Researcher: A phenylalanine near the start of the target chain lies against two helices of our 63-residue minibinder. The target is a DUF937 domain-containing protein from Oscillatoriales.

Target sequence: MGKMKLFLNIINAIDNPDQQGSMAQFETILNTVNQVATKRGIESDQMQEILTVLGRFLRPILQHQQRMIGEQPLENLIAQMTDAETTAATINLLISPQLYQQIVQGISQKTGISSNRLQGILPTILTAMMGLLYMGASKSGVSCSNSVLNAFIDRDAELVLGEVLQSTESFLNFS

Starting binder: PPPFSPSPSKILQFFSFLFFFAGAGDELEGFLRFAEEENYDEDNQLEAFKKFARLEERREERR

Predicted structure:
Amino acid sequence: MGKMKLFLNIINAIDNPDQQGSMAQFETILNTVNQVATKRGIESDQMQEILTVLGRFLRPILQHQQRMIGEQPLENLIAQMTDAETTAATINLLISPQLYQQIVQGISQKTGISSNRLQGILPTILTAMMGLLYMGASKSGVSCSNSVLNAFIDRDAELVLGEVLQSTESFLNFS
Amino acid sequence: PPPFSPSPSKILQFFSFLFFFAGAGDELEGFLRFAEEENYDEDNQLEAFKKFARLEERREERR
Repeated sequence: MGKMKLFLNIINAIDNPDQQGSMAQFETILNTVNQVATKRGIESDQMQEILTVLGRFLRPILQHQQRMIGEQPLENLIAQMTDAETTAATINLLISPQLYQQIVQGISQKTGISSNRLQGILPTILTAMMGLLYMGASKSGVSCSNSVLNAFIDRDAELVLGEVLQSTESFLNFS
Repeated sequence: PPPFSPSPSKILQFFSFLFFFAGAGDELEGFLRFAEEENYDEDNQLEAFKKFARLEERREERR
């Protein structure tokens, strides 16, 4: 219910000059994902599984972060992750190392792609997907709601939030 | 796999990736069929996607 709202909000962001999204931005994201697939030998069905797992984990992560830090700080974090020079440094601000490895293992089991290969490609794919979510951000101010981000997380998560938080808390409790 | 199966355009292939990221994989087959029936080319695929998404949203609202 509401799955198509994400896509409509992406399209509206492309058409709205007051939002970060543009056709050029959309094409850049598309080319990034396609070039990773081509250069790293990732087949189309493997890429589909990578994105399925990322979406499943990111939705409860982003929902939780929005509740904990608020819409504007989360928007700023996403903006930092859209920059390839900063993505590797900012992944751990959003995704704990243990949860990140859980994502890598989940993708590896579904696709047969080794964990080492996935770690070489996932930051680039994450940058692209954060860029997609950032298309809904307002150019005029950070106080406006991000329609694309909100449509992505305003749905029931397939993963139970407790499982995601338990992995994160387990890591924090041992640090 | 047949040797003449057309590869989707880069835009249409990316839409299929977006459907899986969004958790909307079940709707992908309907979109691909819609795009073929509407005979959209690469220049018009974003418009086909927009049209499909609006039609699906209307159906979801009415149950």

Modeller: That is target F7, part of a largely hydrophobic surface covered mainly by the binder's first and third helices. The structures and changes in binding we discuss are all computed, not measured.

Researcher: The first candidate combines G23W and E27H. Binder G23, in a loop, makes a backbone hydrogen bond to target K3, while E27, in helix 2, forms a salt bridge with that lysine and touches target M4. What happens?

Modeller: Predicted affinity falls sharply, and the starting design remains the incumbent. No reliable bound arrangement emerges. Crowding the loop or removing the negative charge could be responsible, but the two cannot be separated.

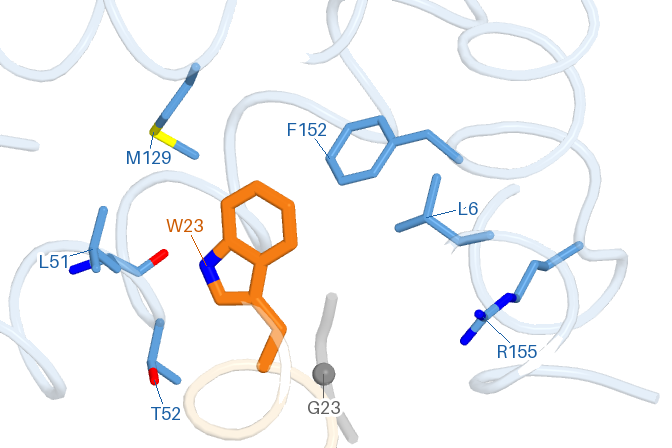
G23W with target L6, L51, T52, M129, F152 and R155, showing the old side chain in gray, the new in orange and target residues in blue. The close-ups each come from a single predicted structure, whose polar contacts are dashed; the discussion ignores those that don't recur across predictions.

Researcher: What about F15Y in helix 1, where the phenylalanine rests against target F26?

Modeller: It is predicted to be neutral and is not kept. The tyrosine finds no lasting contact, and binder F14 and F21 lose some packing, apparently at little cost.

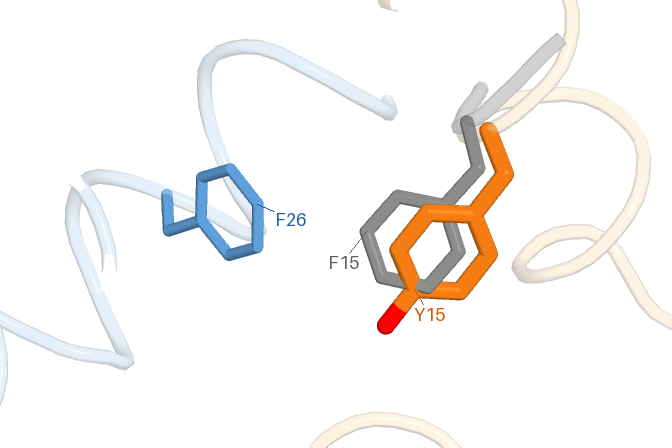
F15Y with target F26.

Researcher: Binder K50, in helix 3, touches target I11 and forms a salt bridge with D15. How does K50Q fare?

Modeller: Predicted binding is about the same, so lysine stays. Glutamine still meets target I11, and binder K10 gains a backbone hydrogen bond to target N34. The salt bridge seems dispensable.

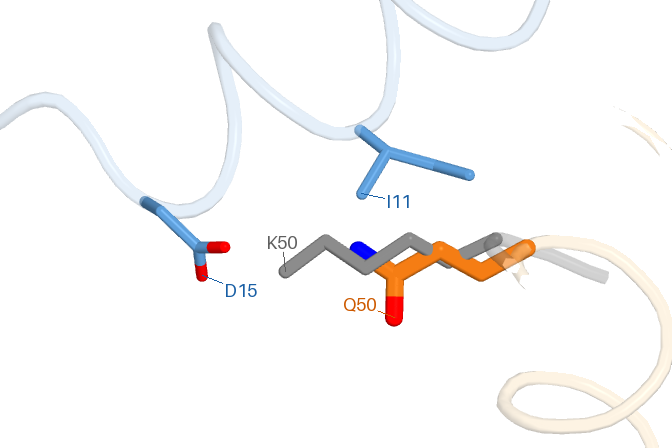
K50Q with target I11 and D15.

Researcher: And E27D with F52M? Binder E27 pairs with target K3, and both it and F52, in helix 3, touch target M4.

Modeller: This candidate is less likely to bind, by the model, and is dropped. Its placement on the target is uncertain, so contacts cannot tell us whether the shorter acid or the missing ring matters.

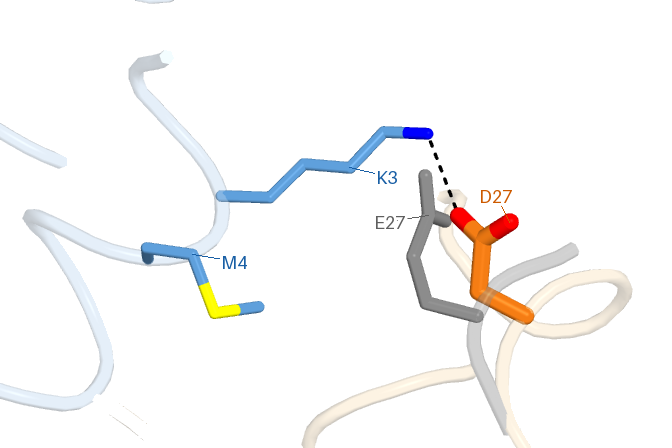
E27D with target K3 and M4.

Researcher: Take A22S with F49H. Binder A22, ending helix 1, touches target F7 and makes backbone hydrogen bonds to R59 and R155. Binder F49, in helix 3, covers target F7 and I11.

Modeller: That is a large predicted loss, and the incumbent stands. There is no dependable structure to inspect. Both substitutions put polar groups beside target F7, which plausibly spoils a hydrophobic patch, though neither can be blamed individually.

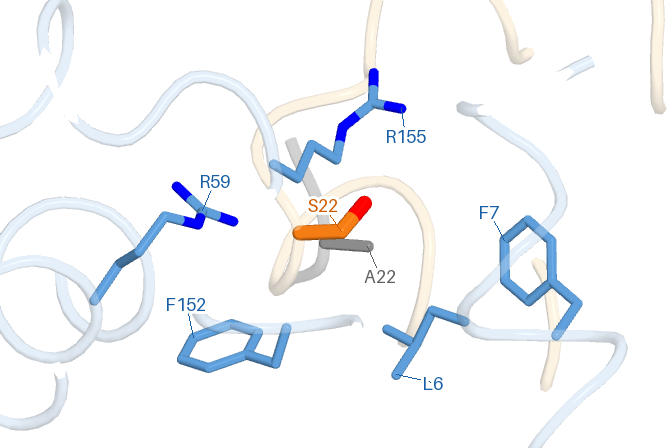
A22S with target L6, F7, R59, F152 and R155.

Researcher: What of P1S with F14Q? The binder's terminal proline has no stable contact, while its F14, in helix 1, lies against target F26, I29, L30, V33 and M129.

Modeller: The pair is predicted to improve binding and becomes the incumbent. S1 also lacks a stable contact. Q14 touches target L30 and N34 and hydrogen-bonds to N31, while binder F15 and L18 pick up target L30. An amide may suit this polar border of the hydrophobic surface, but the credit belongs to the pair.

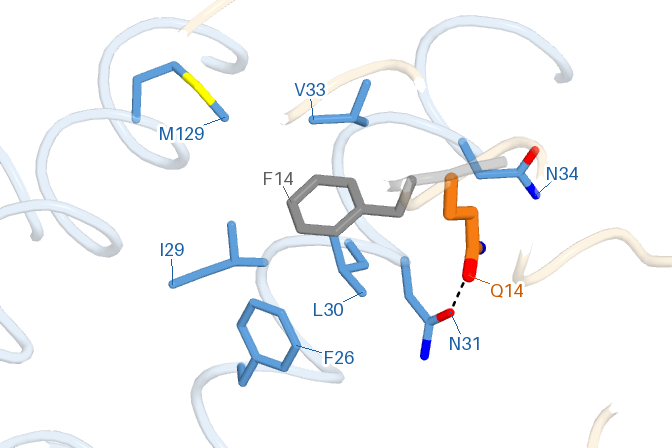
F14Q with target F26, I29, L30, N31, V33, N34 and M129.

Researcher: Binder E57, in helix 3, leans on target L8. What does E57W do?

Modeller: Predicted affinity hardly moves, and glutamate stays. Tryptophan spreads over target M4, K5 and L8, and binder F17 gains target N34, so added contact alone need not help.

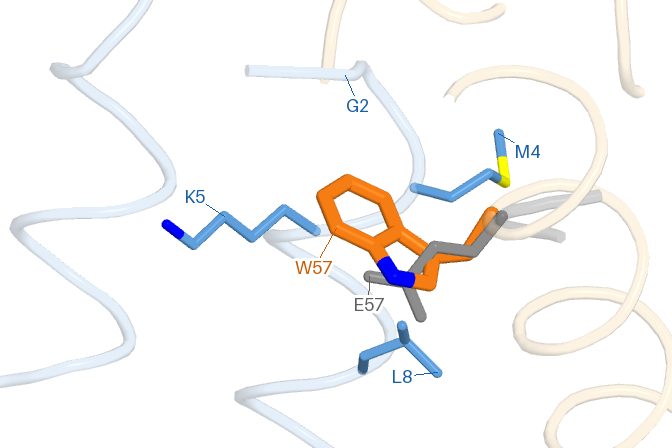
E57W with target G2, M4, K5 and L8.

Researcher: And F17W? That helix 1 phenylalanine sits among target V33, M47, Q48 and L51.

Modeller: It is predicted to be neutral and is set aside. The larger ring keeps target V33 and L51 but exchanges M47 and Q48 for I29, L30 and M129. In this background, the trade appears even.

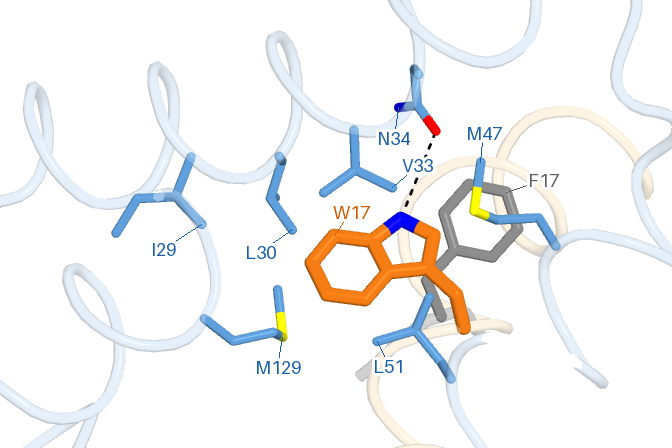
F17W with target I29, L30, V33, N34, M47, L51 and M129.

Researcher: Q14N shortens the side chain that touches target L30 and N34 and hydrogen-bonds to N31. What follows?

Modeller: Predicted binding is essentially unchanged, and Q14 remains. Asparagine retains only target L30, which suggests that the hydrogen bond to N31 is not essential to the earlier predicted gain.

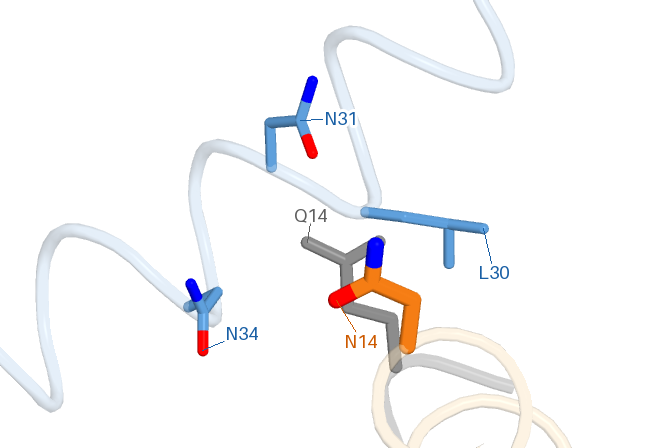
Q14N with target L30, N31 and N34.

Researcher: Binder F20, in helix 1, lies against target Q48. How about F20A?

Modeller: Predicted affinity rises, making this the incumbent. Alanine still touches target Q48. Binder S16 gains target Q48, F17 gains target N34 and L18 gains target F7, while binder F15 and L18 release target L30. Removing a bulky ring beside a polar residue may let the helix settle better.

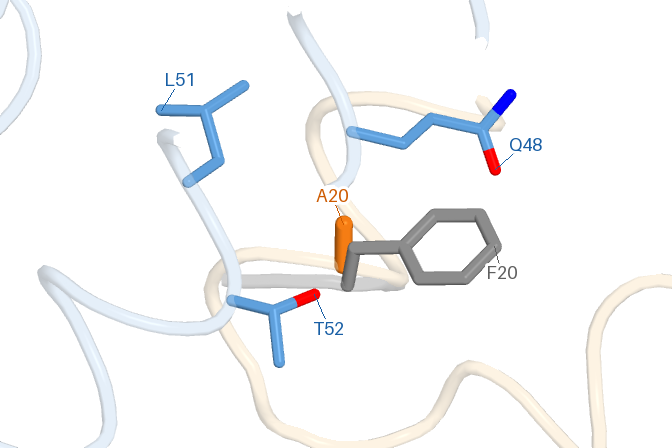
F20A with target Q48, L51 and T52.

Researcher: In this incumbent, binder F15 has no persistent target contact. What does F15Y do here?

Modeller: It is predicted to be beneficial and is carried forward. Tyrosine reaches target F26 and L30. Since the same substitution is neutral in the starting design, the intervening changes probably position the ring differently.

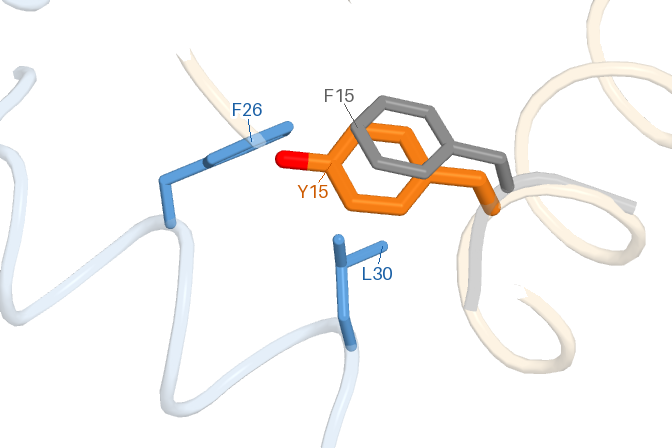
F15Y with target F26 and L30.

Researcher: Binder L28, in helix 2, only grazes target Q48. What about L28P?

Modeller: It is predicted to impair binding severely and is discarded. Proline makes no lasting contact, and the interface rearranges, with binder Q14 and Y15 both losing target L30. Proline lacks the backbone amide hydrogen that a helix uses, so it may distort the binder's fold.

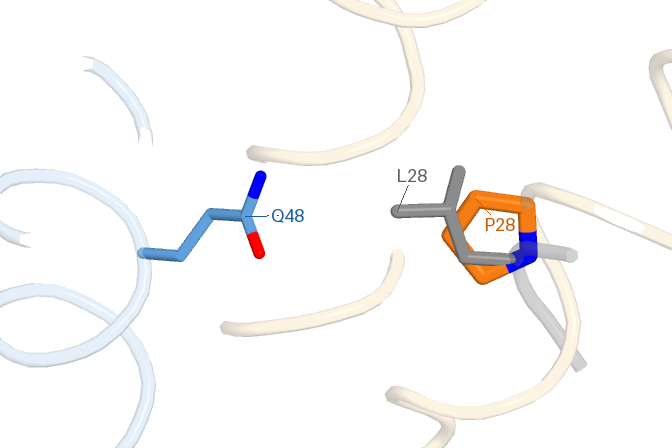
L28P with target Q48.

Researcher: And F19W, in helix 1, where the phenylalanine meets target F7?

Modeller: A predicted loss, so F19 stays. Tryptophan touches target M4 as well as F7. Some contacts form elsewhere, but binder Q13, Q14 and Y15 lose target S44, L30 and F26, respectively. The extra bulk may nudge the helix out of position.

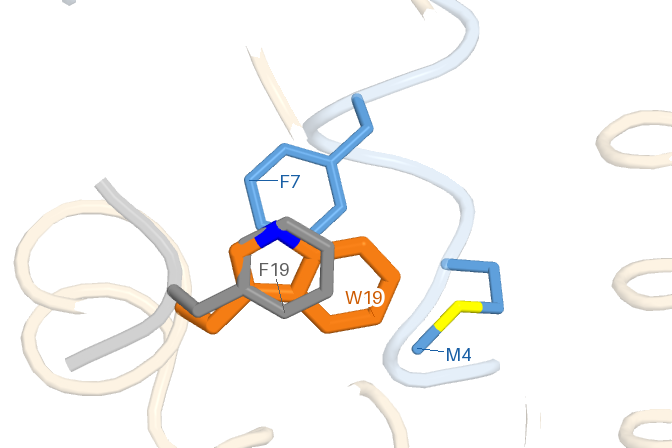
F19W with target M4 and F7.

Researcher: Binder A53, in helix 3, just brushes target M4, F7, L8 and I11. How does A53V fare?

Modeller: This candidate is more likely to bind, by the model, and takes over as incumbent. Valine nestles against target F7, L8 and I11, and binder E60 gains target M4. The added methyl groups probably fill hydrophobic space that alanine leaves empty.

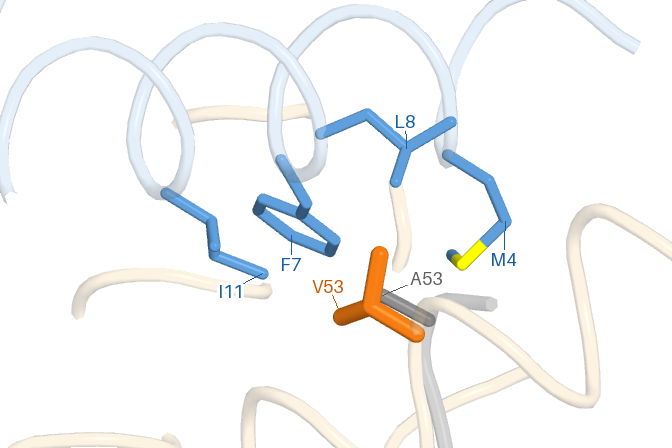
A53V with target M4, F7, L8 and I11.

Researcher: Binder F17 now contacts target V33, N34, S44, M47, Q48 and L51. What does F17W do in this setting?

Modeller: It is predicted to be strongly deleterious and is not adopted. Tryptophan touches target L30, V33, M47, L51 and M129 and hydrogen-bonds to N34, but the binder shifts. Its Q14, Y15 and A22 lose target L30, F26 and F7, respectively, although other contacts appear. The revised interface seems less able to accommodate a ring that the earlier one tolerates.

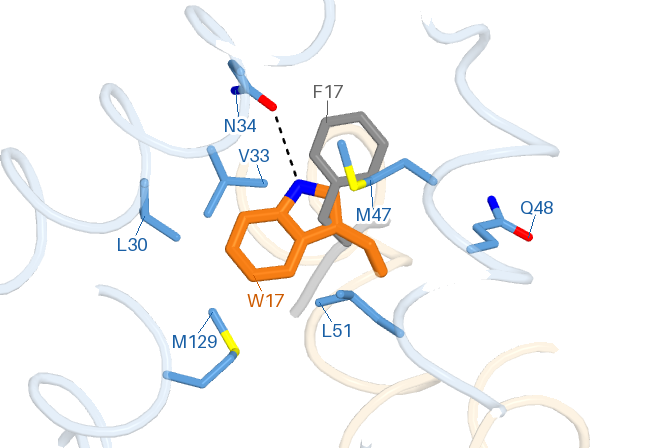
F17W with target L30, V33, N34, M47, Q48, L51 and M129.

Researcher: What about E27S, replacing the glutamate that pairs with target K3 and touches M4?

Modeller: Predicted affinity holds level, and E27 is retained. Serine scarcely reaches target M4, but binder D26 takes up the salt bridge to target K3, which may compensate. Losing E27 is therefore unlikely by itself to explain the predicted losses in the earlier pairs.

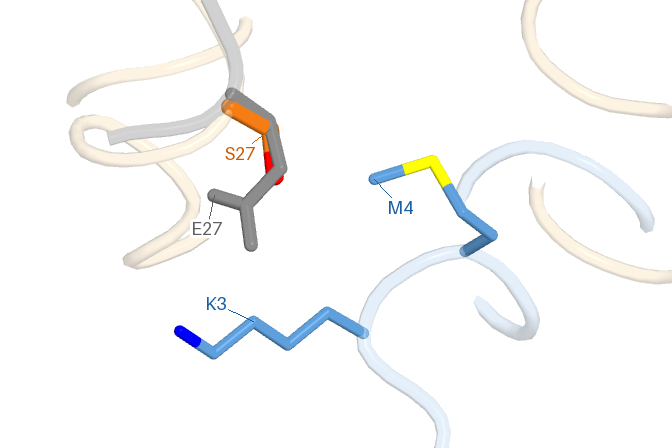
E27S with target K3 and M4.

Researcher: Which design comes out best overall?

Modeller: The one carrying P1S, F14Q, F15Y, F20A and A53V. By the model, it is far more likely to bind than the start, and its interface is predicted with confidence.

Final binder: SPPFSPSPSKILQQYSFLFAFAGAGDELEGFLRFAEEENYDEDNQLEAFKKFVRLEERREERR

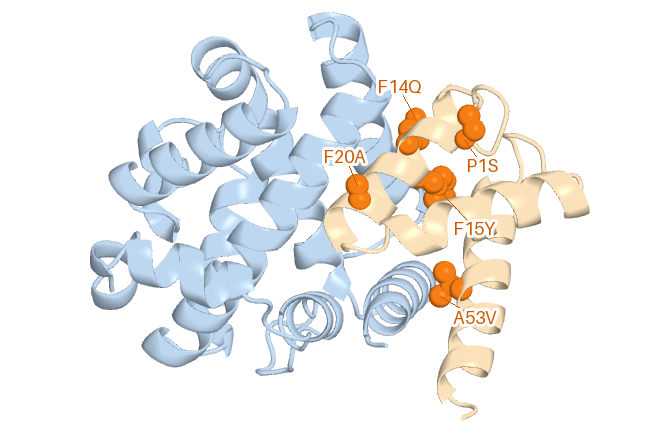
The final complex, with the target in pale blue, the binder in pale orange and side chains that differ from the start as orange spheres.

Researcher: So what does this target want from a binder?

Modeller: The predictions favor hydrophobic side chains sized to fit. In helix 1, binder F17 lies against target V33, M47 and L51, while binder L18, F19 and A22 gather around target F7. Binder F21 sits among target L58, M129, L132 and F152, though no substitution tests it. From helix 3, F49 and V53 cover target F7 and I11, with valine preferred to alanine at 53.

Around that core, they favor a small residue at binder position 20 and, with the other changes in place, tyrosine at 15. Either amide suits position 14. An acid near target K3 may help, whereas the salt bridge to target D15 looks optional. They argue against tryptophan at binder 17 or 19 in the refined interface, proline at 28, and the pairs G23W with E27H, E27D with F52M, and A22S with F49H.